Researcher: The target is a helix-turn-helix protein from Gammaproteobacteria: MNNRVQFIEADGRRAFAVVPIDLWDQLSALAEELDDAALYRDAKAADDGVRIPGAVAFAIAAGTHPVKAWREYRGLTQDALIERVGISKPFLSQIETGKRRFGAATLRALADALGVTADDLL

The starting nanobody, numbered sequentially along its chain, is: QVQLVESGGGLVQAGGSLRLSCTASGRTFDILLMAWFRQAPGKEREFLATVFWRSGYRYYMDSVKGRFTISRDKGKNTVYLQMDSLKPEDTAVYYCTATNLGGLFGQYWGQGTQVTVSS

In silico complex, binder last:
Amino acid sequence: MNNRVQFIEADGRRAFAVVPIDLWDQLSALAEELDDAALYRDAKAADDGVRIPGAVAFAIAAGTHPVKAWREYRGLTQDALIERVGISKPFLSQIETGKRRFGAATLRALADALGVTADDLL
Amino acid sequence: QVQLVESGGGLVQAGGSLRLSCTASGRTFDILLMAWFRQAPGKEREFLATVFWRSGYRYYMDSVKGRFTISRDKGKNTVYLQMDSLKPEDTAVYYCTATNLGGLFGQYWGQGTQVTVSS
Repeated sequence: MNNRVQFIEADGRRAFAVVPIDLWDQLSALAEELDDAALYRDAKAADDGVRIPGAVAFAIAAGTHPVKAWREYRGLTQDALIERVGISKPFLSQIETGKRRFGAATLRALADALGVTADDLL
Repeated sequence: QVQLVESGGGLVQAGGSLRLSCTASGRTFDILLMAWFRQAPGKEREFLATVFWRSGYRYYMDSVKGRFTISRDKGKNTVYLQMDSLKPEDTAVYYCTATNLGGLFGQYWGQGTQVTVSS
């Protein structure tokens, strides 16, 4: 088994392995079986916490843009949010209706103003 | 431009278990979350559970909390719904959805898979 595998060293350590394609296919299939069981177990373990309010999770899952879902959950008007973020009302409206993308700076400013992480808006 | 294919539906006895799968294809790199809905004959479509794609955060409606488990495999672009302790009232067409935020915001729906729980 091991004599079918070659190794490539980097920094004095084994960094990469070269495996025959039939062995790679076999290992990949086994890994997929293990991943399915681990994903189920990890999902059950992660069910304990509430990080995102149910109203927000439901709204996003039902088709509301995440920025709008969080803004409404916080009780903020569009006018209140744009003052905190420093963007125009038409720009926010285009974001919330899904007509406009926004960059990293706007993402951070929206997350800060809504009291959430950037991942909650991605 | 996301296509969703559900599988794993079927007939199962009350008290039994069933695992649904839904695989996303197309432009999948900007998925924000995936979710499961169901619709029983003559009833409104019902939200069940969602998983946020990057963080892995999960949310469940009270009607299924403790019995259903949502999970995801990012490498396969697949979301699962493990359904345990099934009851006849769980009989419905189950729909997978994906919400993506890359490009323009959009929501996509699968064709649905039938789950029938016999008493």

Where do they meet?

Modeller: Binder CDR2 lies against target Val50 to Ile60, CDR1 touches target Ile60, Ala61 and the terminal Leu122, and CDR3 covers target Gly63 to Pro66. All structures and binding effects here are model predictions, and experiments might disagree.

Researcher: In the first trial, do G103Q and L104Y in CDR3 leave binding intact?

Modeller: Yes, predicted binding is essentially untouched. In a shifted pose, Gln103 rests against target Arg101, while Tyr104 loses leucine's faint contacts. The starting design remains the current lead.

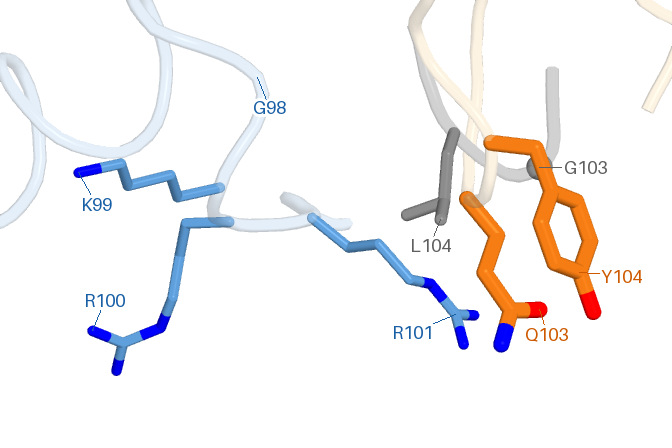
G103Q and L104Y near target Gly98 to Arg101, with old side chains gray, new ones orange and target residues blue. Throughout, dashed lines are the polar contacts of just the one model drawn; the text goes by what most predictions agree on, which may be fewer bonds.

Researcher: What verdict would you give Y59L with F105L?

Modeller: Unfavourable; modelled binding goes down. Leu59 keeps tyrosine's contacts, but Leu105 reaches only target His65, where phenylalanine spanned Gly63 to Pro66 and Gly98. Losing that broad ring may be the cost, though neither swap is isolated.

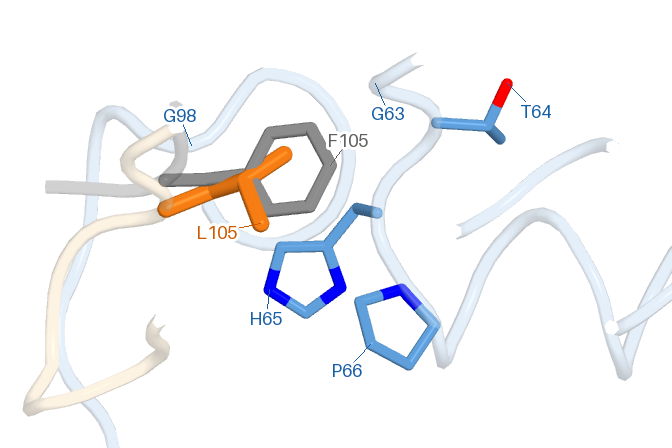
F105L beside target Gly63 to Pro66 and Gly98.

Researcher: Tell me whether the L101V variant gains or loses affinity.

Modeller: It gains predicted affinity and becomes the current lead. Valine touches target Pro66 and Leu122 as leucine did, but the pose shifts and binder Leu32 reaches target Ile60. The shorter side chain may let the surfaces settle together.

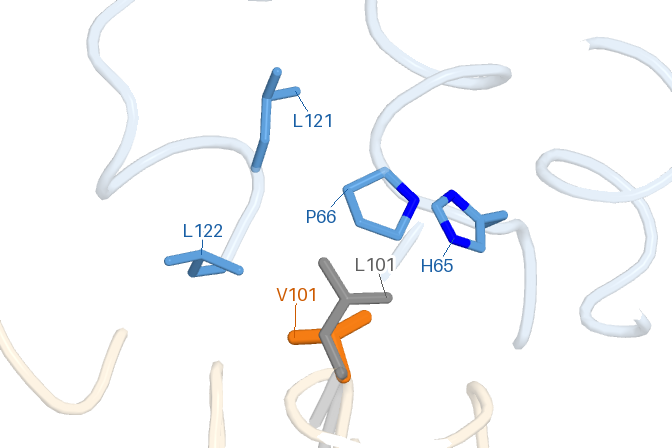
L101V beside target Pro66 and Leu122.

Researcher: Is the G102S variant predicted to bind more strongly?

Modeller: No, it appears comparable and is set aside. This CDR3 serine only grazes target Arg101, and a new hydrogen bond from binder Arg54 to target Leu122 brings no evident benefit.

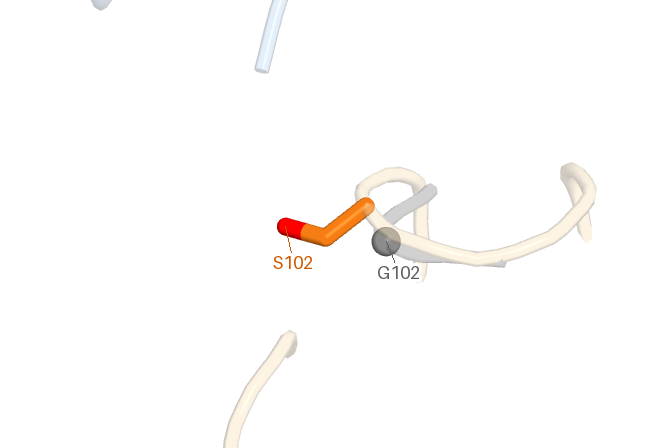
G102S, with no target residue close enough to draw.

Researcher: What is the expected affinity change for S55R in CDR2?

Modeller: None to speak of, so the current lead stays. Serine had no steady contact, while arginine hydrogen-bonds to target Thr117 and pairs with Asp120. Shedding water from those charges may cancel the gain.

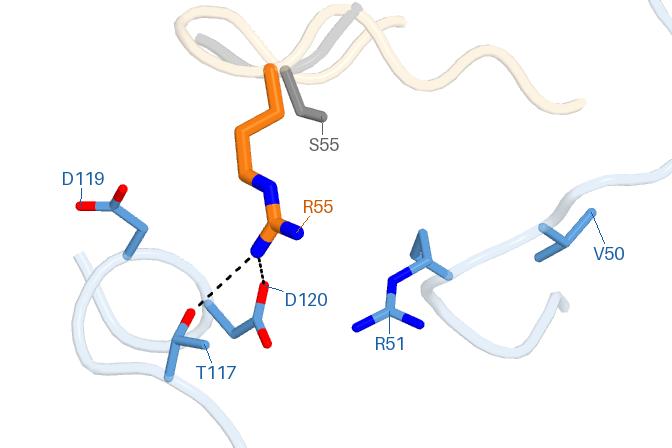
S55R near target Thr117 and Asp120.

Researcher: Do L32H and G106E leave binding intact?

Modeller: Yes, and they improve it in the prediction, giving a new current lead. In CDR1, His32 keeps leucine's contacts with target Ile60, Pro66 and Leu122, adds Asp120, and hydrogen-bonds to the Leu122 backbone. Glu106 makes no steady contact, so histidine seems the likelier contributor, but the pose shifts and neither is tested alone.

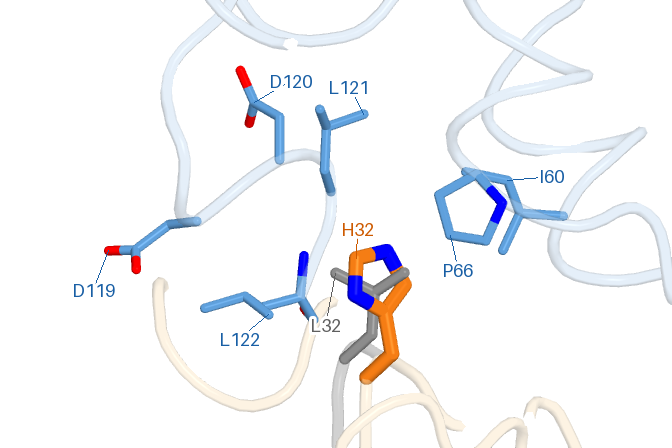
L32H among target Ile60, Pro66, Asp120 and Leu122.

Researcher: What is your verdict on Y57P, Y59L and F105Y together?

Modeller: Very unfavourable; computed binding falls sharply. Pro57 loses tyrosine's contact with target Arg51 and its hydrogen bond to the Ile52 backbone, and proline may also distort CDR2. Leu59 still touches the target and Tyr105 adds a bond to target Gly63, so proline is the main suspect.

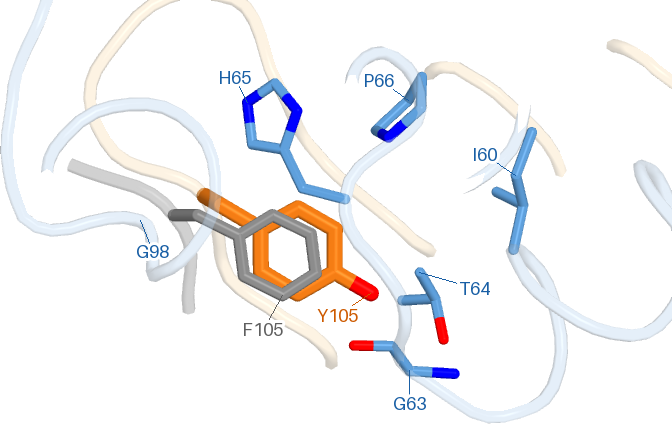
F105Y beside target Gly63 to Pro66.

Researcher: Does the L104G variant gain or lose affinity?

Modeller: Neither; predicted affinity is unchanged, and leucine stays. Glycine gives up contact with target Lys99 and Arg100, suggesting that this edge contributes little.

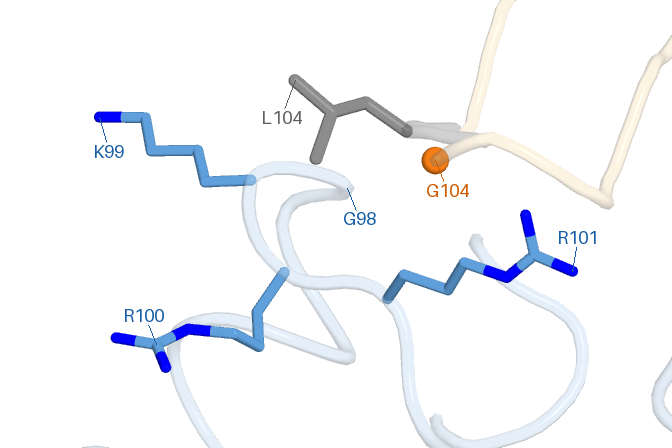
L104G near target Gly98 to Arg101.

Researcher: Is the variant with S55E, Y59S and T99V predicted to bind more strongly?

Modeller: Yes, it appears to, and it becomes the current lead. Glu55 forms a salt bridge with target Arg51, which serine only brushed, despite lying near acidic Asp120. Ser59 largely withdraws from target Gly54 and Ala57. In CDR3, Val99 trades threonine's backbone hydrogen bond for nonpolar contact with target Ile60. The credit cannot be divided.

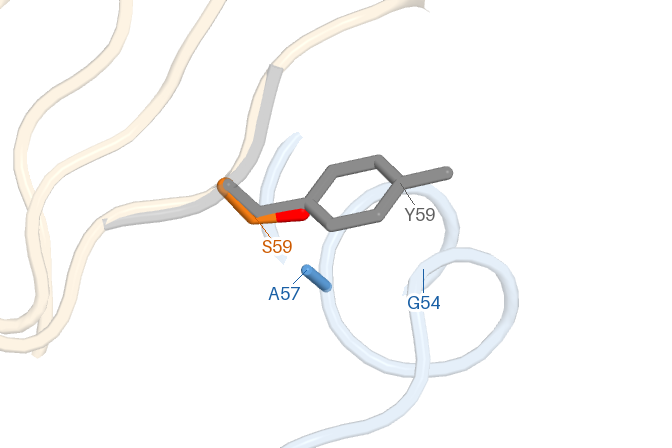
Y59S near target Gly54 and Ala57, with the old binder laid onto the new pose.

Researcher: What affinity change is expected for F52W in CDR2?

Modeller: A large predicted decrease. Tryptophan keeps phenylalanine's contacts with target Ile52 and Ala57 and adds Ile60, but binder Tyr57 loses its hydrogen bond to target Ile52. The larger ring probably displaces its neighbours.

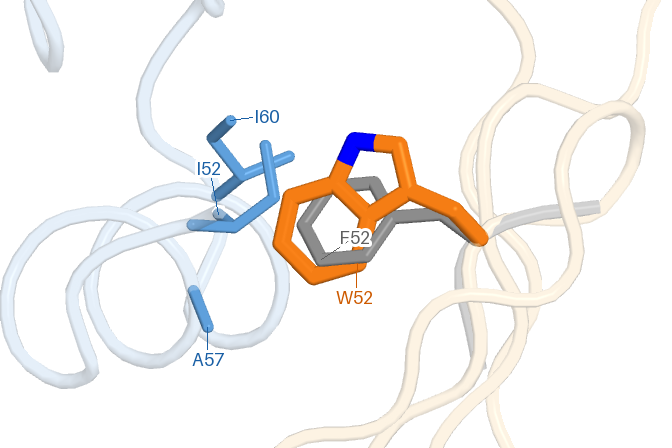
F52W against target Ile52, Ala57 and Ile60.

Researcher: Do F52D, R54K and V99Y leave binding intact?

Modeller: No, they severely impair predicted binding, and no reliable pose emerges. Before, Phe52 and Val99 met hydrophobic surface, while Arg54 paired with target Asp119 and bonded to Leu122. A buried charge, an oversized ring or the loss of arginine's bonds could each contribute.

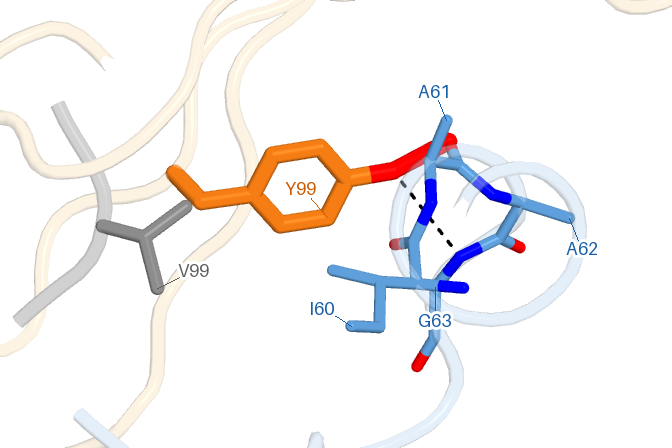
V99Y near target Ile60 to Gly63.

Researcher: What verdict would you give G56E, Y57K and V101T?

Modeller: Strongly unfavourable; modelled binding drops steeply. Lys57 pairs with target Asp120 but loses tyrosine's bonds to the target Gly49 and Ile52 backbone, and binder Glu55 loses its salt bridge. Glu56 has no steady contact, and Thr101 brings a hydroxyl to valine's nonpolar partners. Any of them may contribute.

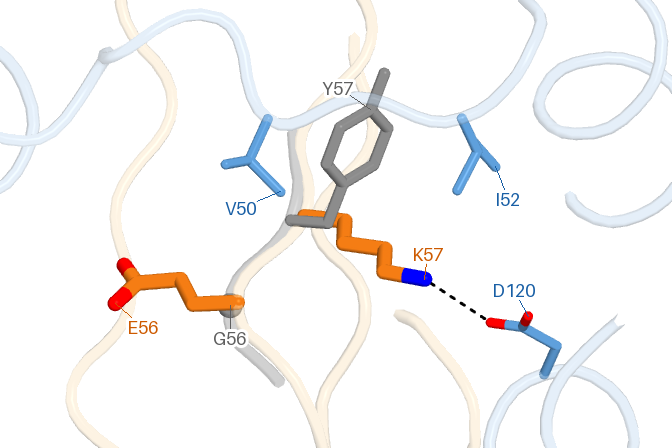
Y57K and G56E near target Val50, Ile52 and Asp120, with the old binder laid onto the new pose.

Researcher: Tell me whether F52T with Y57L gains or loses affinity.

Modeller: It loses predicted affinity. Thr52 barely reaches target Ile52, Leu57 makes neither of tyrosine's hydrogen bonds, and binder Glu55 parts from target Arg51. The two rings seem to hold CDR2 in place.

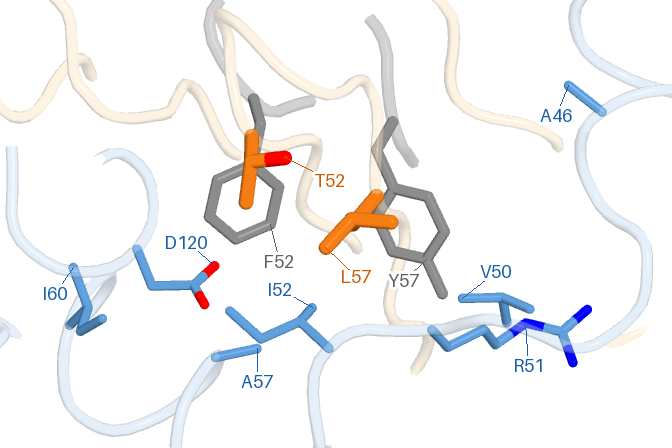
F52T and Y57L near target Arg51, Ile52 and Ala57.

Researcher: Is the variant with L33E and T50I predicted to bind more strongly?

Modeller: No, it appears far weaker, with no dependable pose. Binder Leu33 sat against target Ile60 and Ala61, where a charge would be costly to bury. Thr50 only grazed target Ala57, and isoleucine's role is unresolved.

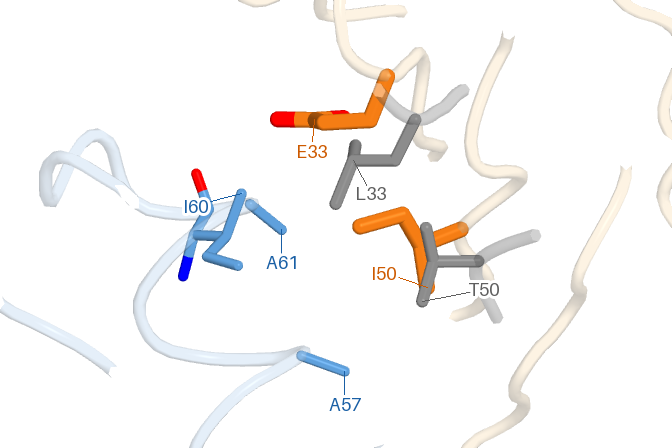
L33E and T50I near target Ala57, Ile60 and Ala61.

Researcher: What is the expected affinity change for T97S?

Modeller: Next to none, so threonine stays. Serine loses only a marginal touch on target Ala61, at the base of binder CDR3.

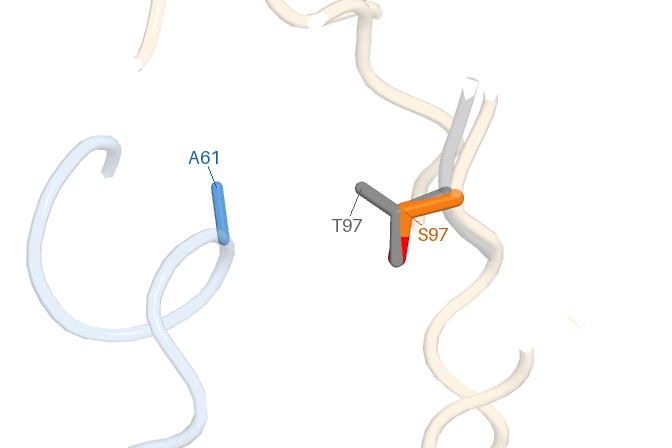
T97S near target Ala61.

Researcher: Do V99I and V101L leave binding intact?

Modeller: No, they greatly impair it in the model. Both keep their partners, target Ile60 for Ile99 and Pro66 and Leu122 for Leu101, but binder Arg54 loses its hold on target Leu122. Extra bulk may prop the interface open, consistent with the earlier gain from L101V.

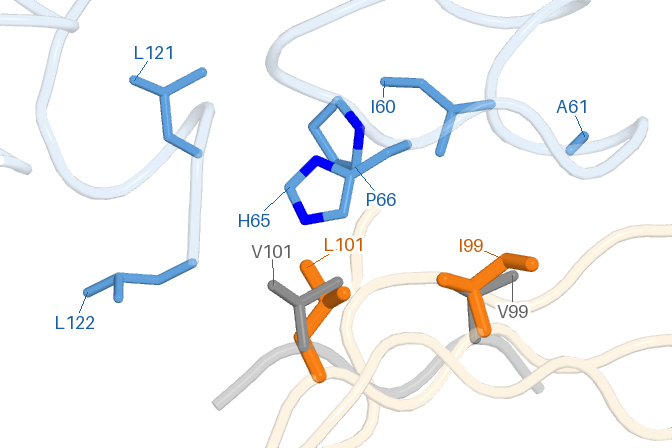
V99I and V101L near target Ile60, Pro66 and Leu122.

Researcher: What is your verdict on F52V?

Modeller: Very unfavourable; predicted binding goes far down. Valine touches target Ile52 but not Ala57, and binder Arg54 and Glu55 lose their links to target Leu122 and Arg51. Since tryptophan also fares badly, fit seems to matter beyond hydrophobicity. The contacts do not explain why this costs more than F52T with Y57L.

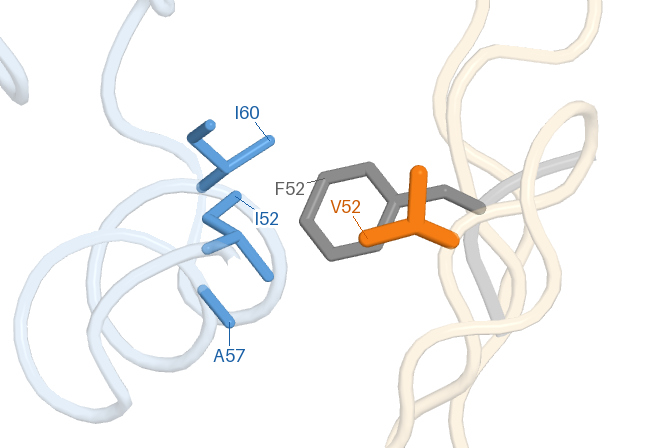
F52V near target Ile52, Ala57 and Ile60.

Researcher: Does E55H with V99T gain or lose affinity?

Modeller: It loses predicted affinity. His55 touches target Arg51 without the salt bridge, Thr99 only skims target Ile60 and Ala61, and binder Arg54 loses its bond to target Leu122. This suggests that Glu55, Val99 or both are useful.

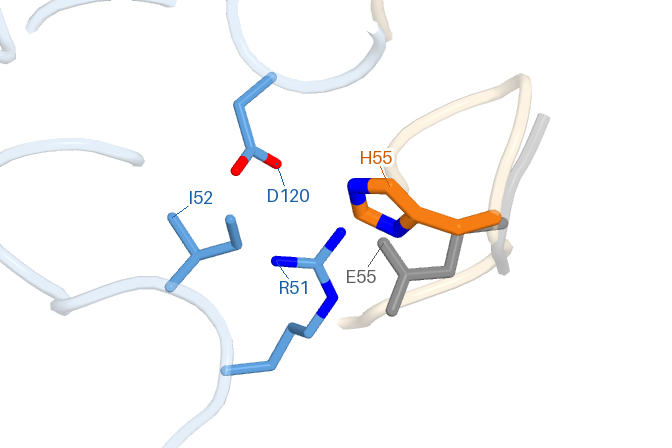
E55H near target Arg51, Ile52 and Asp120.

Researcher: Which design is best overall?

Modeller: The one carrying L32H, S55E, Y59S, T99V, L101V and G106E. It has a confidently modelled interface and is predicted to bind far better than the start: QVQLVESGGGLVQAGGSLRLSCTASGRTFDIHLMAWFRQAPGKEREFLATVFWREGYRSYMDSVKGRFTISRDKGKNTVYLQMDSLKPEDTAVYYCTAVNVGGLFEQYWGQGTQVTVSS

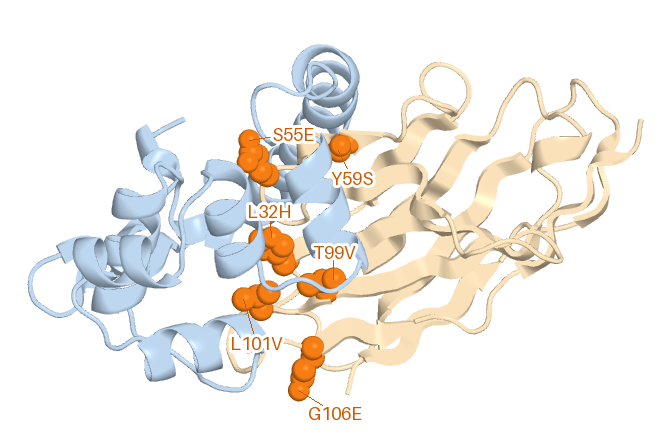
The final complex, with the target pale blue, the binder pale orange and changed side chains as orange spheres.

Researcher: What does this target want from a binder?

Modeller: The predictions favour closely fitted nonpolar side chains at the centre: binder Phe52 on target Ile52 and Ala57, Leu33 and Val99 on target Ile60, Val101 on target Pro66 and Leu122, and Phe105 across target Gly63 to Pro66. Around them, they favour binder Tyr57 bonding to the target backbone, His32 and Arg54 holding the target's C-terminal end, and Glu55 facing target Arg51. The evidence is clearest for Phe52 and Val101, each tested alone.

The predictions argue against resizing binder Phe52, enlarging the two valines, replacing Tyr57 or putting charge on the hydrophobic patch. In the model, the swaps tried at binder positions 97 and 102 to 104 matter little, and an added salt bridge is not always enough to improve predicted binding.